Mutating a minibinder against a DUF4291 protein

The starting design is a helical minibinder of 68 residues, set against a DUF4291 domain-containing protein from Actinomycetes.

Target sequence: MIPPRQIRARYDERTITVYQAYNRQIGEYAAAHGRFAPSYNRERMTWIKPSFLWMMYRSGWAAKADQECVLAIQITRAGFEWALAHSGLSHFDSAVHADRNEWAATRHRPVRVQWDPERSLTMQRLPHRSLQMGLSREAVHRYVDEWIVGIEDVTDLAHRIHALLRDPGSCKAAESALPAERPYPLPEEIAATCGMRPPKADLGAGAASGDTWVDG

Starting design: MTYKEKLVIHLKKIYYLSDQHDGSLIKKILENIDNYSDEEIRRAARKLRDAVNEYLQMYLDDFFAANQ

Predicted structure:
Amino acid sequence: MIPPRQIRARYDERTITVYQAYNRQIGEYAAAHGRFAPSYNRERMTWIKPSFLWMMYRSGWAAKADQECVLAIQITRAGFEWALAHSGLSHFDSAVHADRNEWAATRHRPVRVQWDPERSLTMQRLPHRSLQMGLSREAVHRYVDEWIVGIEDVTDLAHRIHALLRDPGSCKAAESALPAERPYPLPEEIAATCGMRPPKADLGAGAASGDTWVDG
Amino acid sequence: MTYKEKLVIHLKKIYYLSDQHDGSLIKKILENIDNYSDEEIRRAARKLRDAVNEYLQMYLDDFFAANQ
Repeated sequence: MIPPRQIRARYDERTITVYQAYNRQIGEYAAAHGRFAPSYNRERMTWIKPSFLWMMYRSGWAAKADQECVLAIQITRAGFEWALAHSGLSHFDSAVHADRNEWAATRHRPVRVQWDPERSLTMQRLPHRSLQMGLSREAVHRYVDEWIVGIEDVTDLAHRIHALLRDPGSCKAAESALPAERPYPLPEEIAATCGMRPPKADLGAGAASGDTWVDG
Repeated sequence: MTYKEKLVIHLKKIYYLSDQHDGSLIKKILENIDNYSDEEIRRAARKLRDAVNEYLQMYLDDFFAANQ
């Protein structure tokens, strides 16, 4: 059975790729310099996600206003895992939290985790969910100043794959052009913190453990 | 408080949580809201709801339920 919450990403020994979409002014500067400009807004939540197809769903294949430039951003795995270890779920989840007070106590953390439906190549909902991370305060500063290793503009790739999907005879070519994403391993305590697994001690917890909502 | 005043407070709150796309849409409403009639404000809020990320849709739905 595919786990309902699984991080799938392109990664190697040291780095993991996450995606963001911006207007061309922000995106092209970042790709050209390998970092965001000093004027980057650190006072608003910074959303990053490891799923390319979720980013394509969100940005309309880089066609939406202020999402015309899609960036593939390589960050350190240590930074990625630090962010998840300092996270709280956007919503109460009885499979993760003992009660709403436990969930509320996580709201002070600098990283927010949201599990949204993963998308297929044709943008249909898949039965498993994809990770989206909202960075704030110290997490934004560390992301911008410490974690970023490289930035690639993947807008042309997005447009090329989208164009291939217009032709049924090109579906295999479109599929082959996708970034190779695979399950990302996490230490057990971090996986629990970001809601990937119910606690083992939660066996037989009754009706509240049935909050395995997959639609968002 | 009027519907308009409540909406302004709510939109400023969720602006913090928005990415650039949604943030630009929210900001456009906030910048023009004094030029909207009451009906135009309600229409703009519902169009915004349909355009934003699913995460923000929930916040707007809560607002609509509380401010019928």

The binder sits on the target with two stretches. Residues 15 to 24, spanning the end of its first helix, a loop and the start of its second helix, lie along the target's Arg44, Met45 and Trp47 and reach the loop around Asp66. In that stretch, Asp19 and Asp22 form salt bridges with target Arg58. Residues 53 to 58, mostly in the fourth helix, meet target Trp47, His91, Arg112 and their neighbours. All structures and effects on binding here are computed estimates, not measurements.

Step 1. How does H21M + D22E + N53Q affect predicted recognition of the target? Result: Recognition suffers badly. In the starting design, binder His21 rests against target Ala65 and Gln67, while binder Asp22 and Asn53 both meet target Arg58. The variant cannot be placed reliably, so no single mutation can be blamed. The starting design remains the running best.

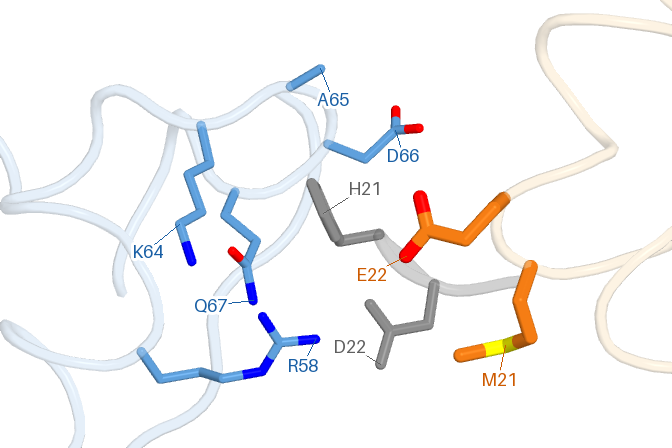
H21M + D22E laid onto the earlier pose near target Arg58 and Lys64 to Gln67, with old side chains gray, new ones orange and target residues blue. These views use one predicted model apiece and draw its polar contacts as dashes; the discussion ignores those that don't recur across predictions.

Step 2. After S18A, is the binder expected to bind more or less avidly? Result: Far less avidly, it seems. Binder Ser18, in the loop, makes a backbone hydrogen bond to target Arg44. Alanine removes only a hydroxyl, yet no dependable pose emerges, hinting that this loop is sensitive to small changes.

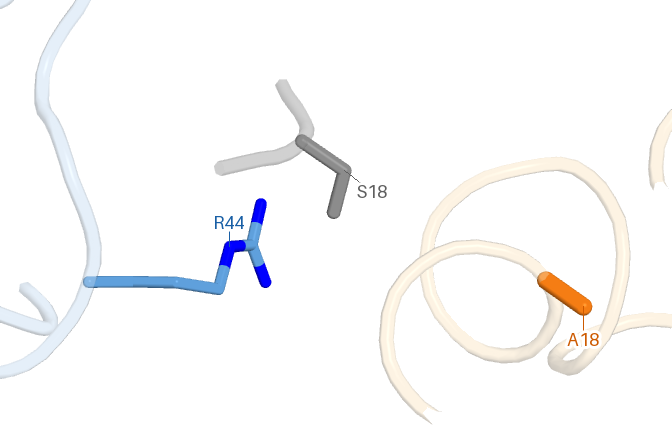
S18A laid onto the earlier pose beside target Arg44.

Step 3. In terms of predicted binding, is D22E an improvement or a regression over the running best? Result: An improvement, and it is carried forward. Binder Glu22 keeps the salt bridge with target Arg58, and its extra reach may let the second helix settle differently. Binder His21 gains a hydrogen bond to the backbone of target Ala65, although binder Gln20 loses its bond to target Asn23 and binder Glu54 its salt bridge with target Arg119.

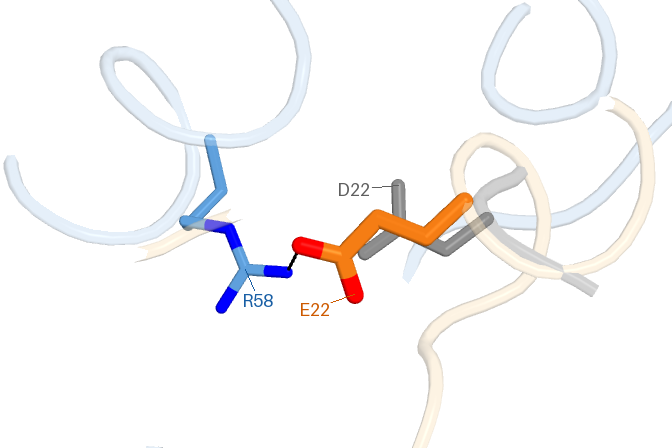
D22E beside target Arg58.

Step 4. If the running best acquires N53Q, which way would modelled binding move? Result: Probably nowhere. Binder Asn53 lies against target Arg58, whereas the longer glutamine only grazes target Trp54, Arg58, Gln114 and Gln132. The mutation is not kept. With D22E and N53Q each tolerated, suspicion for step 1 falls on H21M, though it is not tested alone.

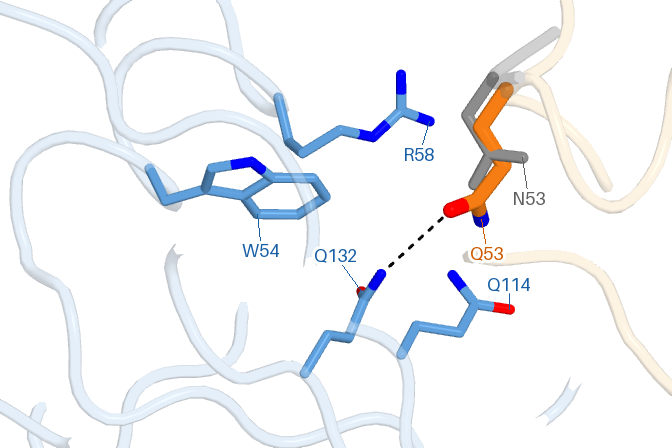
N53Q among target Trp54, Arg58, Gln114 and Gln132.

Step 5. What does Y15L + M58R + Y59L do to predicted recognition? Result: Recognition suffers greatly, and the variant's placement is uncertain. The mutations replace binder Tyr15 against target Arg44, binder Met58 against target His91, and binder Tyr59, which hydrogen-bonds to target Arg112. Leucine cannot make that last bond, but the three effects cannot be separated.

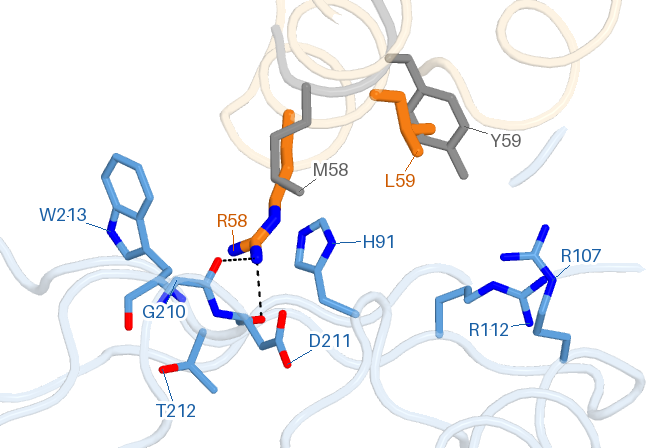
M58R + Y59L near target His91, Arg107, Arg112 and Gly210 to Trp213.

Step 6. After Y55F, is binding expected to be more or less avid? Result: Apparently neither, so tyrosine stays. Binder Tyr55, in the fourth helix, touches target Trp47, Ser90, His91 and Gln114 and hydrogen-bonds to Arg112. Phenylalanine retains only the His91 and Gln114 contacts, which suggests that the hydroxyl is dispensable here.

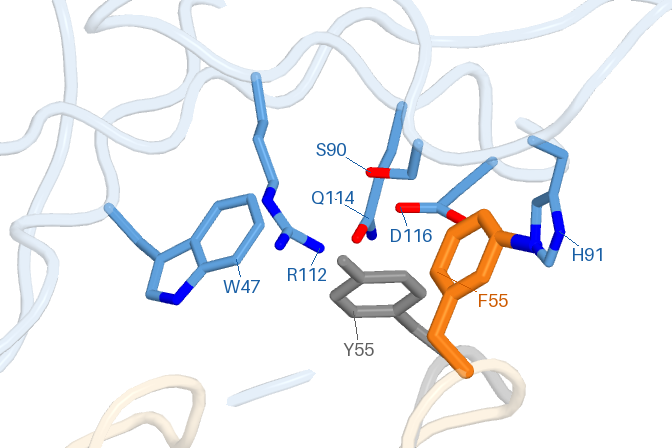
Y55F among target Trp47, Ser90, His91, Arg112, Gln114 and Asp116.

Step 7. Is Y15E + Y16I + L17M a predicted improvement or regression? Result: A large regression. These binder residues in the first helix keep their backbone hydrogen bonds, and Glu15 adds a salt bridge with target Arg44. However, the close fit of Tyr15, Tyr16 and Leu17 over target Glu43, Arg44 and Met45 disappears. The new charge pair may be too little compensation for that shared loss.

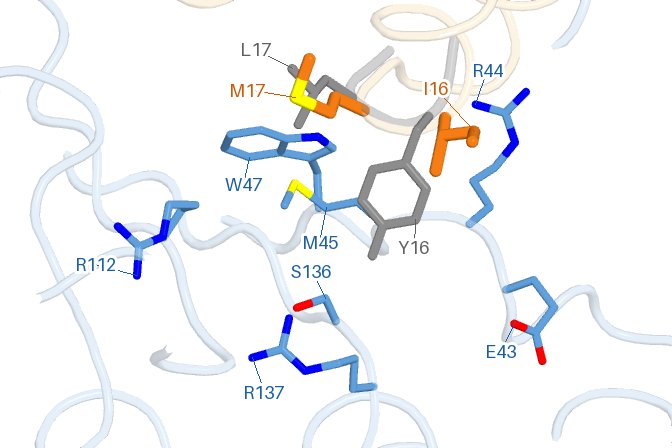
Y16I + L17M near target Glu43, Arg44, Met45 and Trp47.

Step 8. Were the running best to acquire S18I, which way would predicted binding move? Result: Steeply downward, most likely. Binder Ser18 now bonds to target Arg44 through both backbone and side chain, while the isoleucine variant has no trustworthy pose. As with alanine, a nonpolar side chain seems to suit this loop poorly.

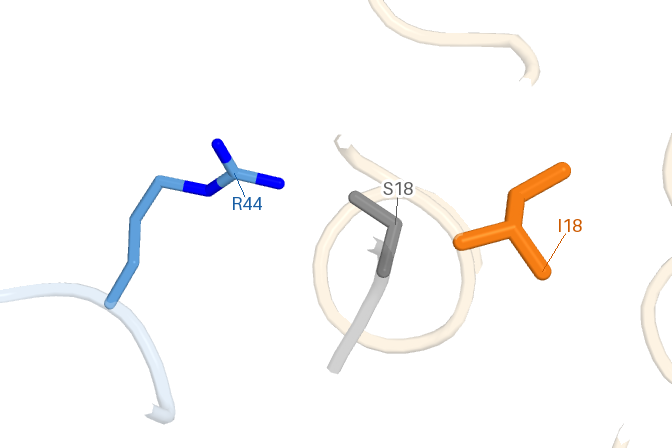
S18I laid onto the earlier pose beside target Arg44.

Step 9. How does S18G affect predicted recognition? Result: Recognition improves, and Gly18 joins the running best. Glycine gives up the side-chain bond to target Arg44 but keeps the backbone one, and the binder shifts. Binder Tyr15 gains a hydrogen bond to target Arg44, and binder Asp19 trades its salt bridge with target Arg58 for a hydrogen bond to target Tyr22. Binder Tyr16 and Leu17 lose their snug fit on target Met45. Glycine may allow a loop shape unavailable to alanine or isoleucine.

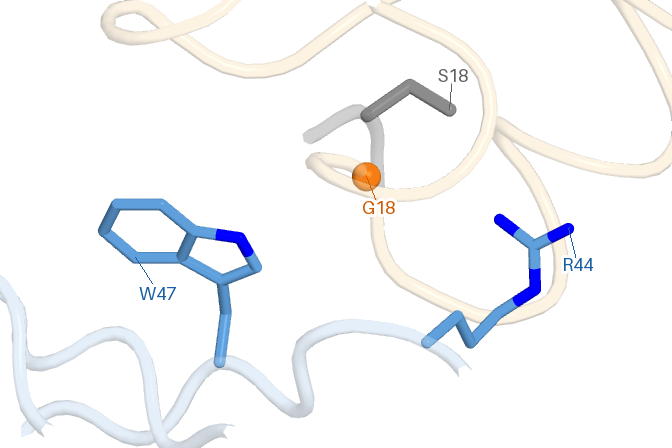
S18G beside target Arg44 and Trp47.

Step 10. After Y16K + A51S + E54P, is binding modelled as more or less avid? Result: More avidly bound, it seems, and all three are carried forward. Binder Lys16 preserves the tyrosine's contact with target Arg44 and its backbone bond to Met45. Binder Ser51 forms a backbone hydrogen bond to target Arg58, which alanine only brushed. Binder Pro54 rests on target Trp54 and Asp116 as glutamate did, giving up a salt bridge with Arg58 but removing a negative charge beside Asp116. That relief may help, though no mutation can be credited alone.

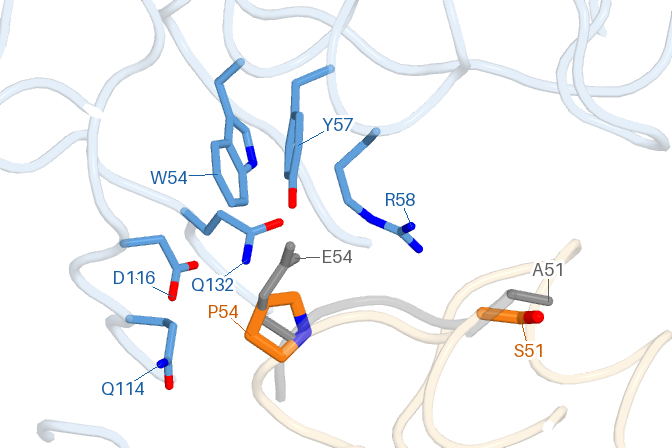
A51S + E54P near target Trp54, Tyr57, Arg58, Gln114, Asp116 and Gln132.

Step 11. On this running best, is N53Q a predicted improvement or regression? Result: A regression. Like the asparagine, binder Gln53 touches target Trp47 and hydrogen-bonds to Gln132, and it also reaches Arg58. Elsewhere, binder Lys16 comes off target Arg44, and binder Asp19 loses hydrogen bonds to target Gln20 and Tyr22. The extra length, harmless in step 4, may disturb the present pose.

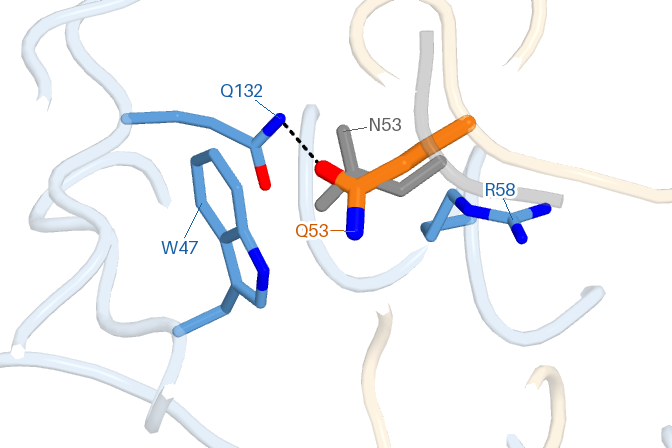
N53Q near target Trp47, Arg58 and Gln132.

Step 12. If the running best acquires G18S, which way would computed binding move? Result: Far downward, most likely. Binder Ser18 recovers its side-chain bond to target Arg44, and binder Ser24 bonds to target Asp66, but the Lys16 and Asp19 contacts lost in step 11 go again. Serine may be at odds with this particular arrangement, though the contacts hardly explain so large a fall.

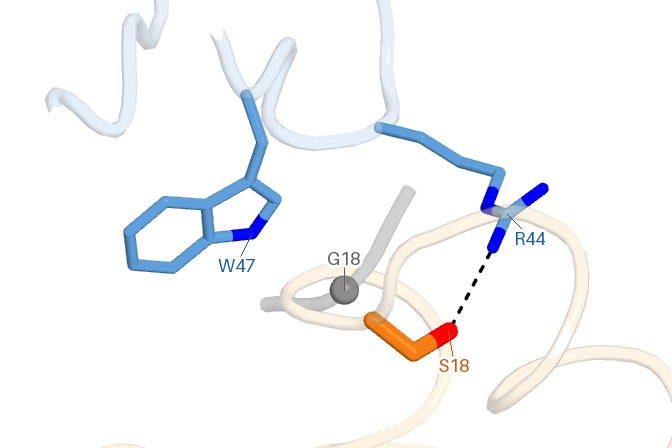
G18S beside target Arg44 and Trp47.

Step 13. What is the effect of Y15M on predicted recognition? Result: Recognition suffers. Binder Tyr15 lies against target Arg44 and bonds to it through both side chain and backbone, whereas methionine keeps only the backbone bond. A flat ring with a hydroxyl probably partners arginine better than a flexible nonpolar chain does.

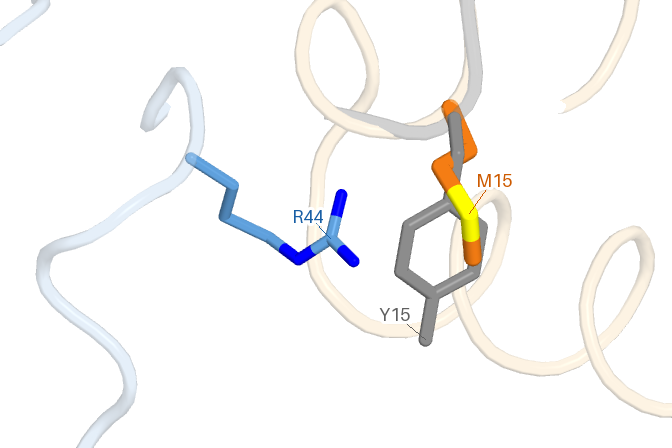
Y15M beside target Arg44.

Step 14. After P54K, is the binder expected to bind more or less avidly? Result: Less avidly, it seems. Binder Lys54 gains a salt bridge with target Asp116 and a backbone hydrogen bond to His91, but leaves Trp54 and brings its positive charge near Arg129. With charges of both signs nearby, compact, neutral proline may be the easier fit.

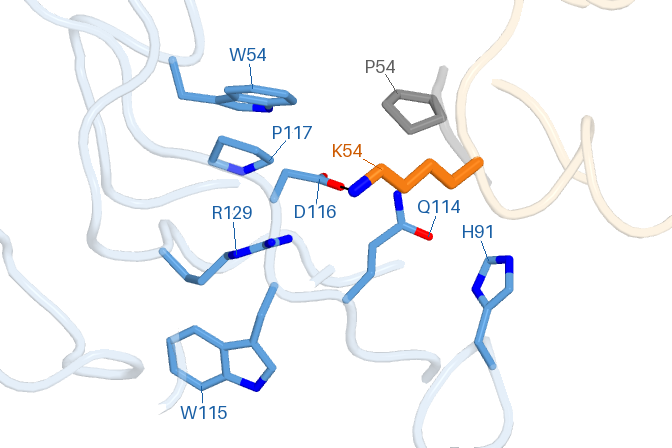
P54K near target Trp54, His91, Asp116 and Arg129.

Step 15. Is G18S + E22D a predicted improvement or regression? Result: An improvement, and both are carried forward. Binder Ser18 now only skims target Arg44, Met45 and Trp47, while binder Asp22 maintains the salt bridge with target Arg58. Binder Asp19 rejoins that arginine, binder Leu17 returns to target Met45, and binder Gln20 bonds again to the backbone of target Asn23. Binder Tyr15 loses its backbone bond to target Arg44. Since G18S alone fares so poorly in step 12, the shorter acid appears to make serine workable in this setting.

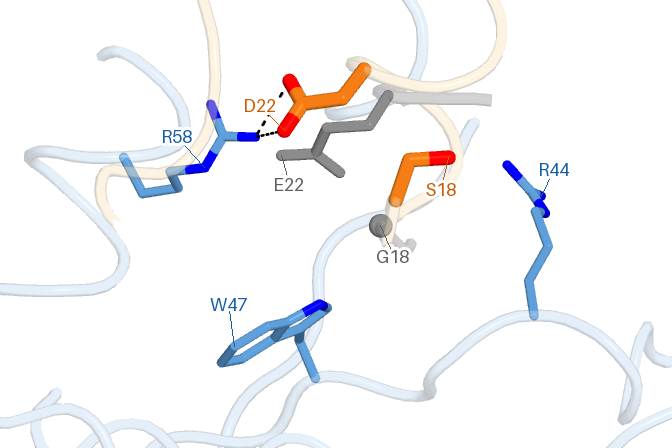
G18S + E22D near target Arg44, Trp47 and Arg58.

Step 16. Should the running best acquire G23A, which way would predicted binding move? Result: Sharply downward, most likely. Binder Gly23, in the second helix, makes only slight contact with target Arg44, and alanine sets a methyl group against it. Crowding or lost backbone freedom could be responsible, but the contacts show no clear cause.

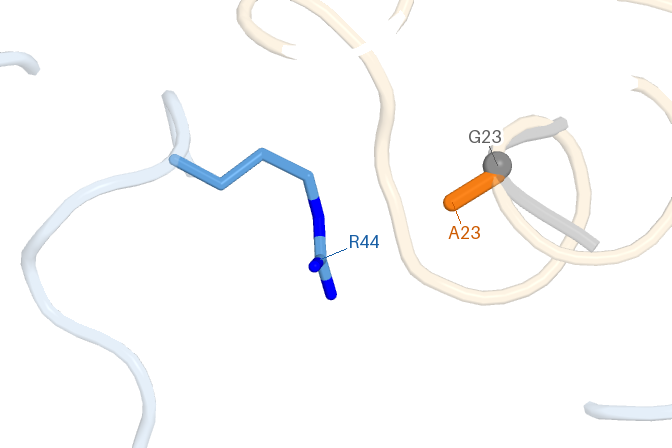
G23A beside target Arg44.

Step 17. How does D19E + V52N + Y55F affect predicted recognition? Result: Recognition suffers heavily, with no reliable placement. In the running best, binder Asp19 links target Arg44 and Arg58, binder Val52 grazes target Arg58, and binder Tyr55 lies against target Trp47, Ser90 and Arg112. Y55F is neutral in step 6, making the two loop mutations likelier causes, although the background has since changed.

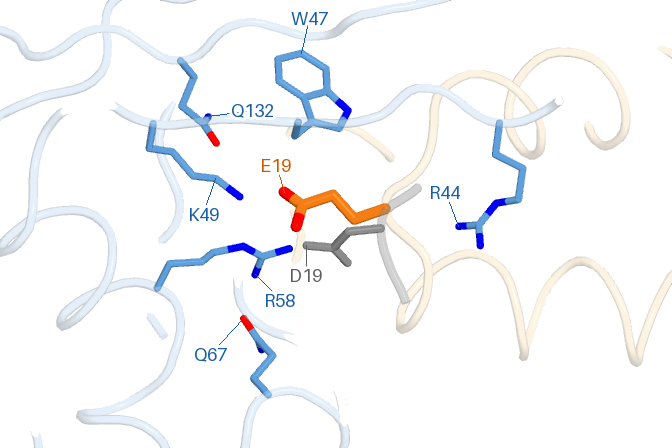
D19E near target Arg44, Trp47, Lys49, Arg58, Gln67 and Gln132.

The best design overall comes from step 15. It differs from the start only by Y16K + A51S + E54P, yet is predicted to bind far better, with a confidently modelled interface.

Final design: MTYKEKLVIHLKKIYKLSDQHDGSLIKKILENIDNYSDEEIRRAARKLRDSVNPYLQMYLDDFFAANQ

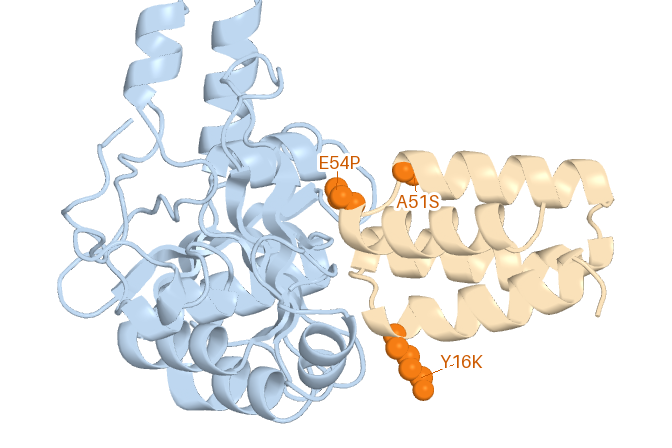
The whole final complex, with the target pale blue, the binder pale orange and side chains that differ from the start as orange spheres.

For this target, the predictions favor a binder that engages both Arg44 and Arg58. Target Arg44 suits tyrosine at binder position 15, while binder Lys16 and Leu17 supply backbone bonds to target Met45 and Trp47. Target Arg58 suits acids at binder positions 19 and 22. Binder positions 18 and 22 are best chosen together: the final design pairs serine with aspartate, and glycine works with glutamate. Binder Gln20, His21 and Ser24 hold the region around target Asn23, Asp66 and Gln67.

In the binder's second stretch, the predictions favor Asn53 facing target Gln132, a compact neutral residue such as Pro54 against target Trp54 and Asp116, an aromatic ring at 55, and Met58 beside target His91. They disfavor alanine or isoleucine at binder position 18, even a methyl group at 23, methionine at 15, and new salt bridges that come at the cost of close packing.